# Shaping a minibinder against a bacterial activator domain protein

The target is a bacterial transcriptional activator domain-containing protein from Gammaproteobacteria, and the sequence used here may be just one domain of it. The site lies mainly along its N-terminal and C-terminal helices, where nonpolar side chains are bordered by charged ones.

Target sequence: MFAEHLKALDLARDGQWEASHEIVQAHSDSFSSLIHAYLHRVEGDQSNAAYWYRRADEEVCQLSPEAELLSLYERCAQAGI

Starting binder, 71 residues: MDIKEKIKFIKKLIFIFLRALVDLVEEVEESGEFTESDREKYNFIIEQLSDLIRQLIKLEIEEEEEESNDD

Modelled complex:
Amino acid sequence: MFAEHLKALDLARDGQWEASHEIVQAHSDSFSSLIHAYLHRVEGDQSNAAYWYRRADEEVCQLSPEAELLSLYERCAQAGI
Amino acid sequence: MDIKEKIKFIKKLIFIFLRALVDLVEEVEESGEFTESDREKYNFIIEQLSDLIRQLIKLEIEEEEEESNDD
Repeated sequence: MFAEHLKALDLARDGQWEASHEIVQAHSDSFSSLIHAYLHRVEGDQSNAAYWYRRADEEVCQLSPEAELLSLYERCAQAGI
Repeated sequence: MDIKEKIKFIKKLIFIFLRALVDLVEEVEESGEFTESDREKYNFIIEQLSDLIRQLIKLEIEEEEEESNDD
């Protein structure tokens, strides 16, 4: 699971939206849903993003996209253990 | 992102994983026990740091080549 989360984040970082999205949509855990929300937020689909934040049991993120991505990596590093 | 921005971002990621490693060491020192779960965390962190450091070295070499060509 950690490897898939981190792979999805790396793909998002590198601008490979479709590949990242394909990974997270195959999973239903809350962190996959949070990454999924991030992906829709950066593409500008706010209503879809809100759906996935809700599935992750998280509030809609108000940080810049870069800051949100760093926070996701931080969660992965700290909690993904 | 240009190369300098990529380098800055990778350095932030390295710091994030270094912080996680320090936190793990502190937890093990407090508990006095290195569990199977701690070993899995350690291995994950080291793998990520190794990969990030390889990426950083590659980017630093690319940046140096660009500066030489611009000069």

The binder presents two helices. Helix 1 lays F9, L13, I16, F17 and A20 along the target's C-terminal helix, around Y73 and A77, while helix 2 reaches target F2 and L6. Every structure and binding effect described here is predicted by computation, and none is measured. Each design adds swaps to the working design, the best one so far, and is compared with it.

## Helix 2 and the ends of the site

The first swap is L52→A, at a helix 2 leucine that only grazes target R13. The design scores below the starting binder and is set aside. It cannot be placed reliably on the target. Since L52 makes so little direct contact, its bulk may serve to support the binder's own helices.

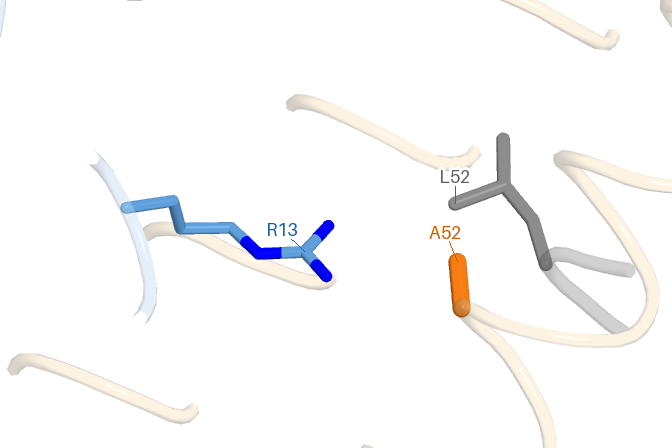
L52→A near target R13, with the old side chain in gray, the new one in orange and target residues in blue. These views use one predicted model apiece and draw its polar contacts as dashes; the text goes by what most predictions agree on, which may be fewer bonds.

K41→H changes a helix 2 lysine that rests against I81, the target's terminal residue. The modelled interface improves greatly, and this becomes the working design. H41 hydrogen-bonds to the backbone of target A77 and lies against Q78 and G80, while binder R19 gains a salt bridge to target E74. A compact polar ring probably suits the exposed backbone at the end of a helix better than a long, flexible lysine does.

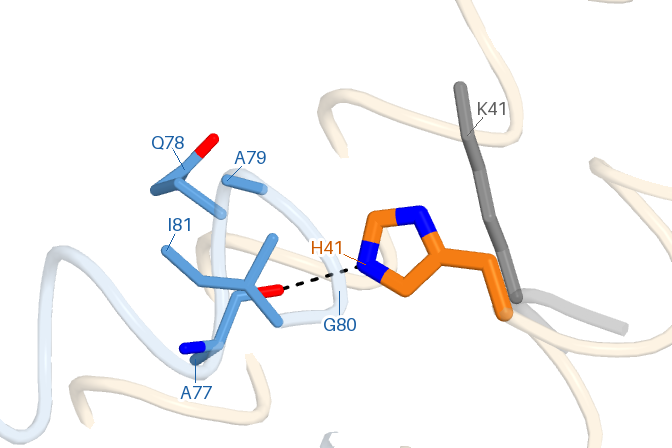
K41→H with target residues A77 through I81.

## The nonpolar face and its borders

On helix 1, F17→W enlarges a ring that sits against target A77. Computed binding goes down, so F17 stays. The tryptophan still meets A77 but gains no new partner, and the bridge from binder R19 to target E74 disappears. The larger ring may nudge the helix out of position.

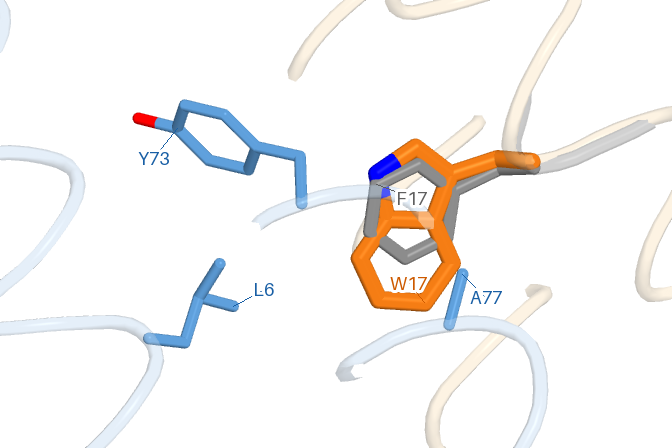
F17→W with target L6, Y73 and A77.

L13→I and A20→P come together on helix 1, where L13 contacts target Y73 and A20 contacts A77 and Q78. The calculation strongly disfavors the pair, which is dropped. I13 keeps Y73, but P20 only brushes A77 and I81. Binder D23 loses its hydrogen bond to target Q78, and binder D51 comes near the like charge of target D10. Proline disrupts helical hydrogen bonding and is the likelier culprit, though neither swap is tested alone.

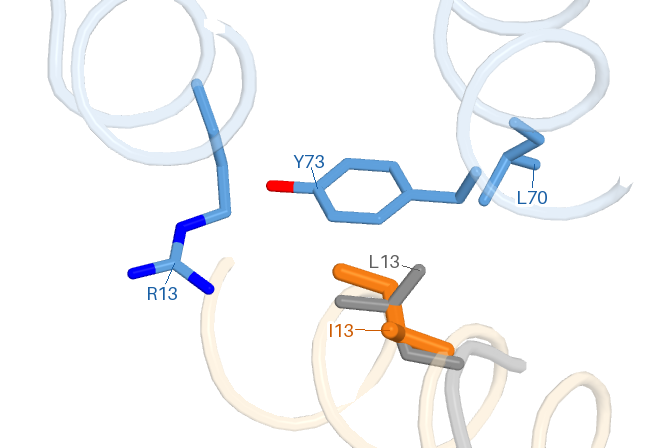
L13→I with target R13, L70 and Y73.

Q48→E and Q55→D put acids on helix 2, replacing a glutamine against target L6 and another at the fringe of R13. The design scores about level with the working design and is not adopted. E48 keeps the L6 contact but sits near negatively charged target D10, and D55 forms no salt bridge with R13. Meanwhile binder F17 takes over from I16 against target Y73. The added charges seem tolerated at this border.

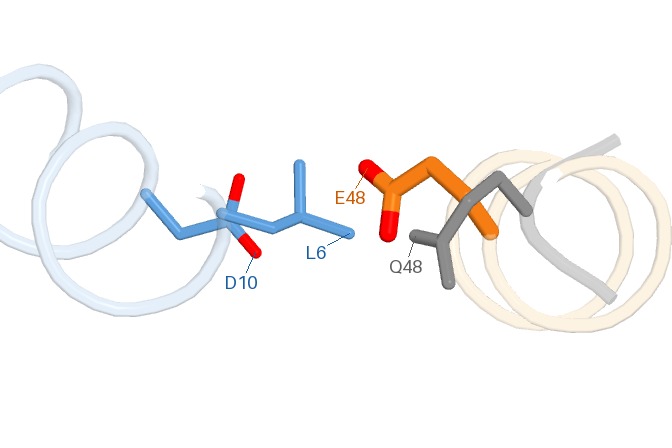
Q48→E with target L6 and D10.

The next design combines I16→Y with F44→Q. Binder I16 covers target L70, Y73 and E74, and F44 meets F2, L6 and C76. Computed binding hardly moves, and neither swap is kept. Y16 retains the same partners, Q44 lies against target F2 and A3, and binder L13 and F17 gain contacts. However, binder K12 loses its salt bridge to target E66, and D23 and H41 lose hydrogen bonds. Gains and losses may cancel.

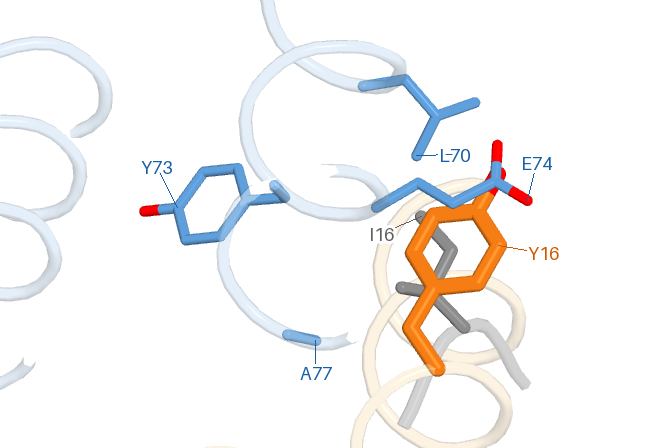
I16→Y with target L70, Y73, E74 and A77.

E40→L and Q48→V make helix 2 more hydrophobic. E40 has no steady partner on the target, while Q48 leans on L6. The modelled interface improves, and both swaps enter the working design. The contacts do not explain why: L40 stays clear of the target, V48 only skims L6, and binder R19 loses its bridge to E74.

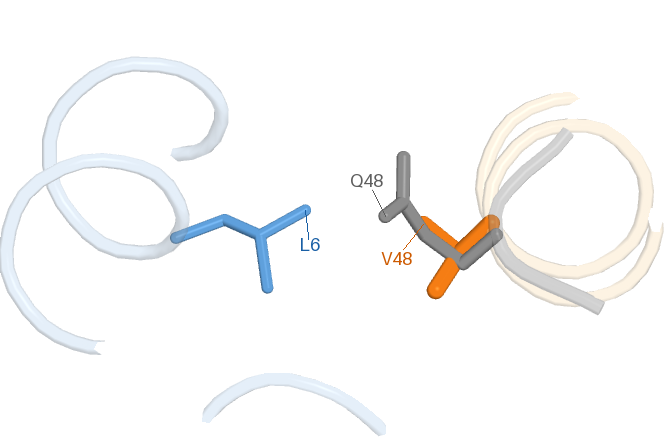
Q48→V beside target L6.

## Helix 1 along the target's C-terminal helix

L13→P, A20→E and L40→Y alter the binder's contacts with target Y73 and A77, plus a position with no lasting target contact. The design scores far below the working design and is discarded. No dependable binding arrangement emerges. A proline within helix 1 or a charge crowded against A77 could each be responsible, and the effect of Y40 cannot be separated.

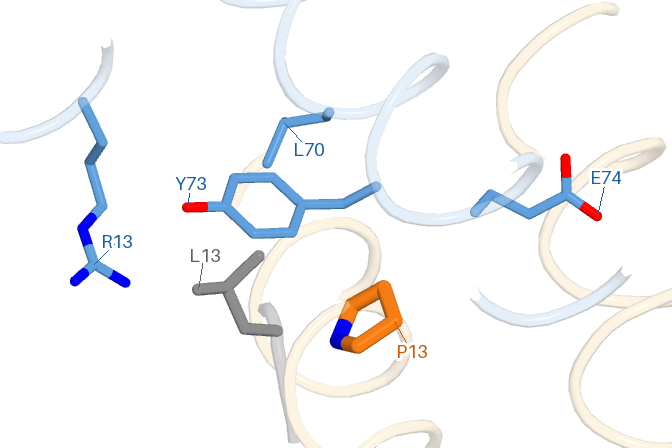
L13→P with target R13, L70, Y73 and E74.

F9→M is paired with I45→V. Binder F9 spans target R13, E66, L69 and L70, whereas I45 makes only glancing contact with A77. The calculation shows no real preference, so the working design stands. M9 keeps R13 and E66 but gives up the leucines, and V45 remains marginal. Binder L13 now reaches target R13, which may compensate.

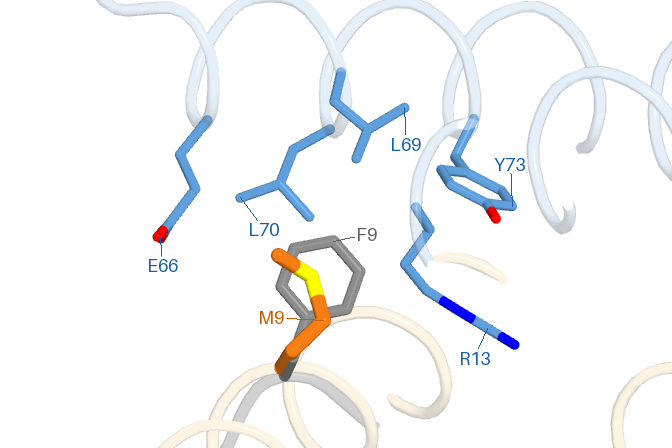
F9→M with target R13, E66, L69, L70 and Y73.

L13→E, on its own, replaces the binder leucine lying against target Y73. Computed binding goes down sharply, and the swap is rejected. The model no longer settles on a trustworthy complex. Burying a carboxylate against an aromatic ring costs it its surrounding water with little in return, which suggests that position 13 needs a nonpolar side chain.

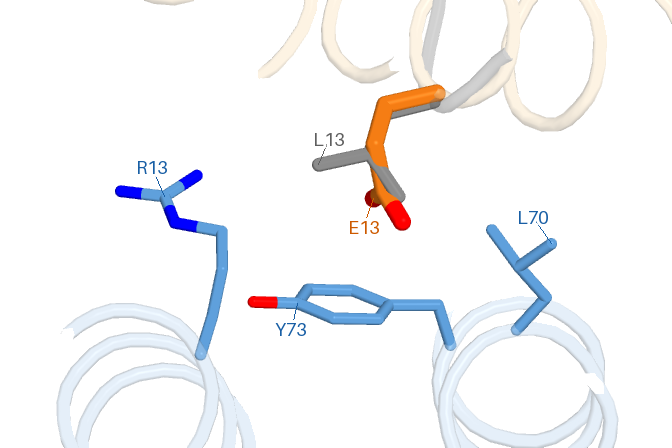
L13→E, overlaid on the working design's pose, with target R13, L70 and Y73.

I16→R, F17→M and V48→A arrive together. I16 lies across target L70, Y73 and E74, F17 meets Y73 and A77, and V48 is just within reach of L6. The modelled interface deteriorates severely, and none is retained. The binder's placement becomes uncertain. Although arginine might pair with target E74, charging position 16 while shrinking the other two probably erodes the nonpolar face.

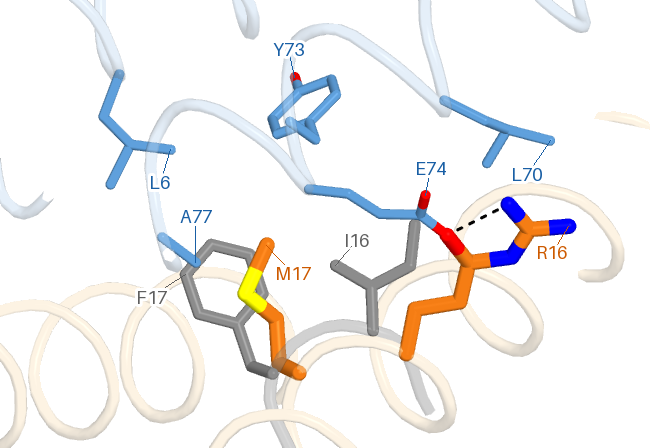
I16→R and F17→M with target L6, L70, Y73, E74 and A77.

Another design makes F9→I, I16→K and F44→I. These residues contact, respectively, the target patch from R13 to L70, the surface around Y73, and L6, C76 and I81. It is heavily disfavored by the calculation and is left behind, again without a reliable docking position. A positive charge at position 16 is common to this design and the previous one, making it a suspect, though it is never isolated.

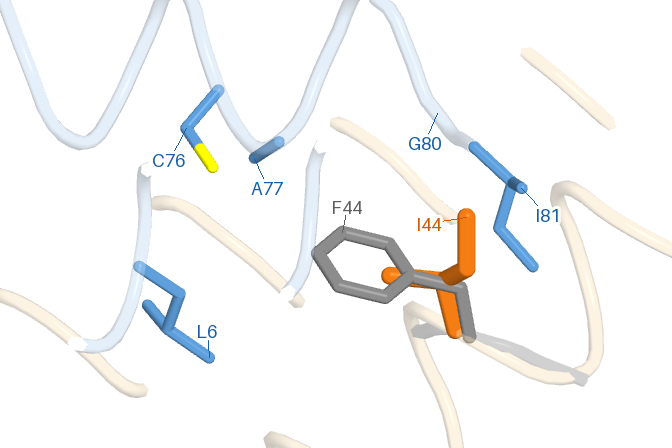
F44→I, overlaid on the working design's pose, with target L6, C76, A77, G80 and I81.

## Helix 2 beside the target's termini

F44→L alone trims the binder ring that touches target L6, C76 and I81. Computed binding is essentially unchanged, and F44 remains. L44 shifts to target F2, which binder V48 now contacts too. Position 44 apparently does not need an aromatic ring, perhaps because a smaller side chain can settle against F2.

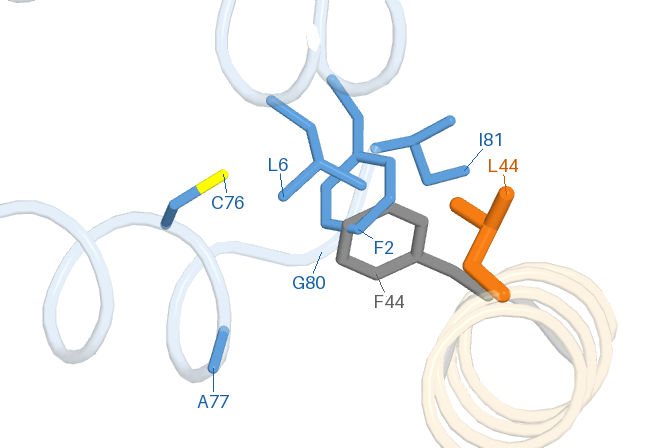
F44→L with target F2, L6, C76, A77, G80 and I81.

L40→F, H41→Q and F44→I follow. L40 is clear of the target, H41 hydrogen-bonds to the backbone of A77 and G80, and F44 meets L6, C76 and I81. The design scores below the working design and is not kept. F40 finds no partner, Q41 moves its hydrogen bond to the backbone of target I81, and I44 and V48 meet F2. Binder A20 and D23 lose their hold on target A77 and Q78. Losing histidine is a plausible cause, given its earlier benefit.

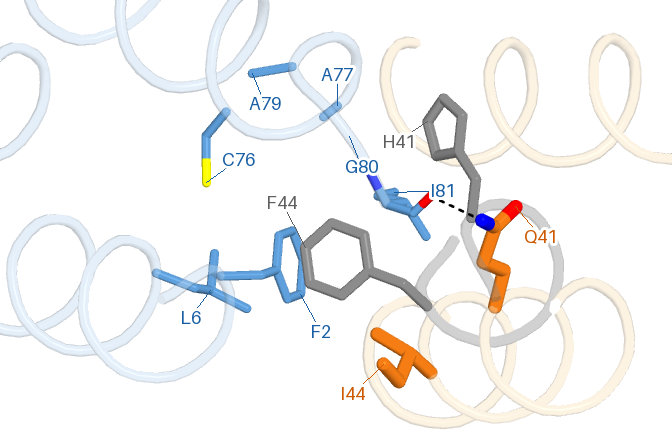
H41→Q and F44→I with target F2, L6 and residues from C76 to I81.

F44→I next appears with V48→E and E65→R. F44 has the same partners as before, V48 grazes target L6, and E65 has no steady target contact. Computed binding goes up, and all three swaps join the working design. I44 sits against target F2 and A3, and E48 against L6 despite nearby D10. R65 stays off the target.

Elsewhere, binder L13 gains target R13, F17 gains L6, and H41 gains F2. Binder K12 loses its bridge to E66, D23 its bond to Q78, and H41 its bond to A77. Closer packing on the target's N-terminal helix may outweigh those losses, but a similar exchange was neutral with I16→Y and F44→Q, and no single swap can be credited.

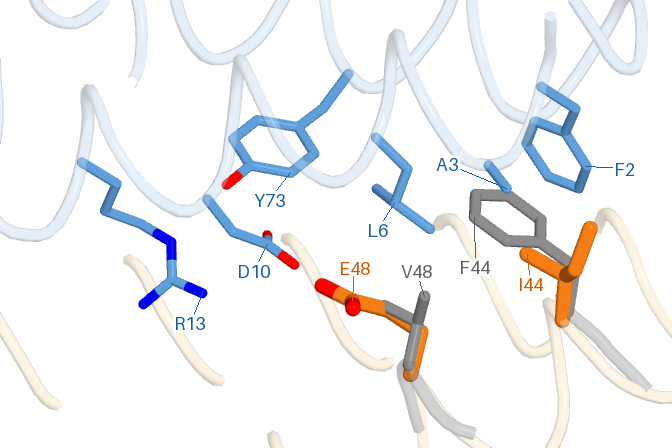
F44→I and V48→E, with the old binder overlaid on the new pose, beside target F2, A3, L6, D10, R13 and Y73.

## The periphery

D2→T changes a residue in the binder's N-terminal loop that has no stable target contact. The design scores about the same and is passed over. Threonine also finds no partner, as expected this far from the site.

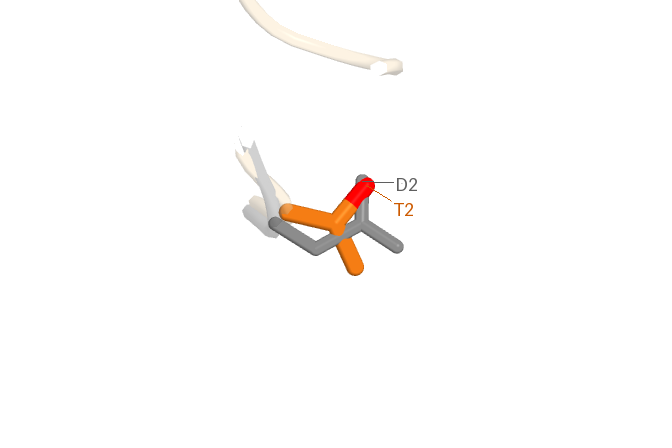
D2→T, with no target residue close enough to be drawn.

V22→S and D23→N on helix 1 accompany E64→A on helix 2, all at positions now lacking steady target contacts. The modelled interface holds level, and the swaps are not carried forward. Only N23 reaches the target, brushing Q78, probably too lightly to matter.

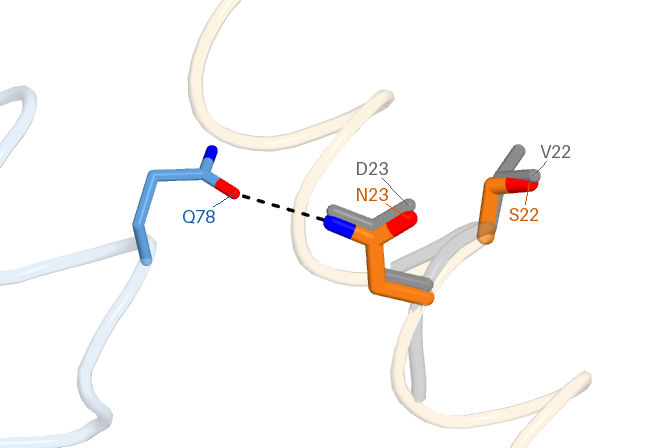
D23→N and V22→S near target Q78.

I10→M and I45→M replace binder isoleucines that skim target R13 and rest on F2, respectively. The calculation favors neither version, leaving the working design in place. M10 lies more fully against R13 and M45 keeps F2, while binder L13 gains target L70 and D23 regains its bond to Q78. Extra contacts evidently do not guarantee better predicted binding.

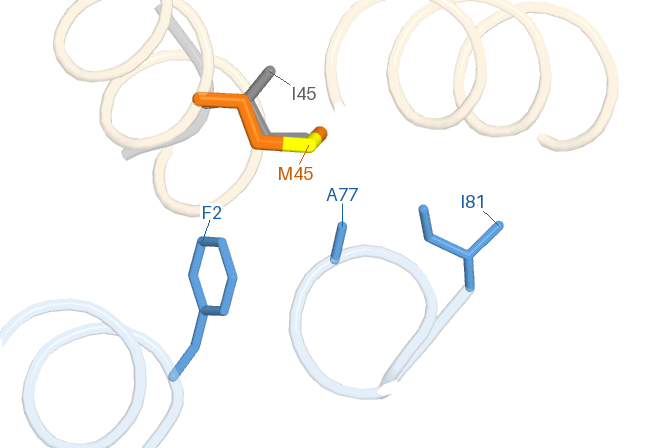
I45→M with target F2, A77 and I81.

## The assembled complex

The best design overall carries E40→L, K41→H, F44→I, Q48→E (by way of valine) and E65→R. It scores far above the starting binder, and its interface is predicted with confidence.

Final sequence: MDIKEKIKFIKKLIFIFLRALVDLVEEVEESGEFTESDRLHYNIIIEELSDLIRQLIKLEIEEEREESNDD

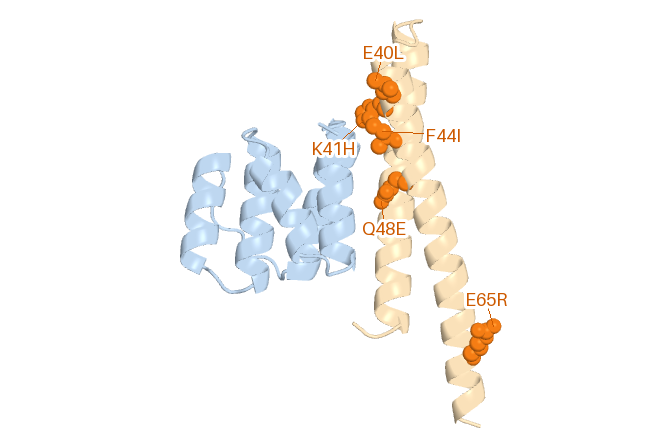
The whole final complex, with the target in pale blue, the binder in pale orange and side chains that differ from the start as orange spheres.

## What this target wants

The predictions favor a nonpolar stripe on binder helix 1, with F9, L13, I16, F17 and A20 covering target L69, L70, Y73 and A77 and reaching L6 and R13. Leucine suits position 13, phenylalanine is preferred to tryptophan at 17, and small alanine fits at 20. Methionine at 9 and tyrosine at 16 appear tolerated, each alongside another swap.

On helix 2, histidine at 41, near target G80, gives the clearest predicted gain from a single swap. Isoleucines at 44 and 45 cover target F2, and position 44 needs no ring. Position 48 accepts glutamine, valine or glutamate beside target L6, and Q55 hydrogen-bonds to R13 in the final model.

The calculations argue against an acid at 13 and against shrinking L52 to alanine. From combined swaps, they also caution against proline in helix 1 and charges at 16 or 20. Salt bridges at the rim are lost in designs that improve, so the predictions favor protecting the nonpolar face and keeping H41 over preserving every polar link.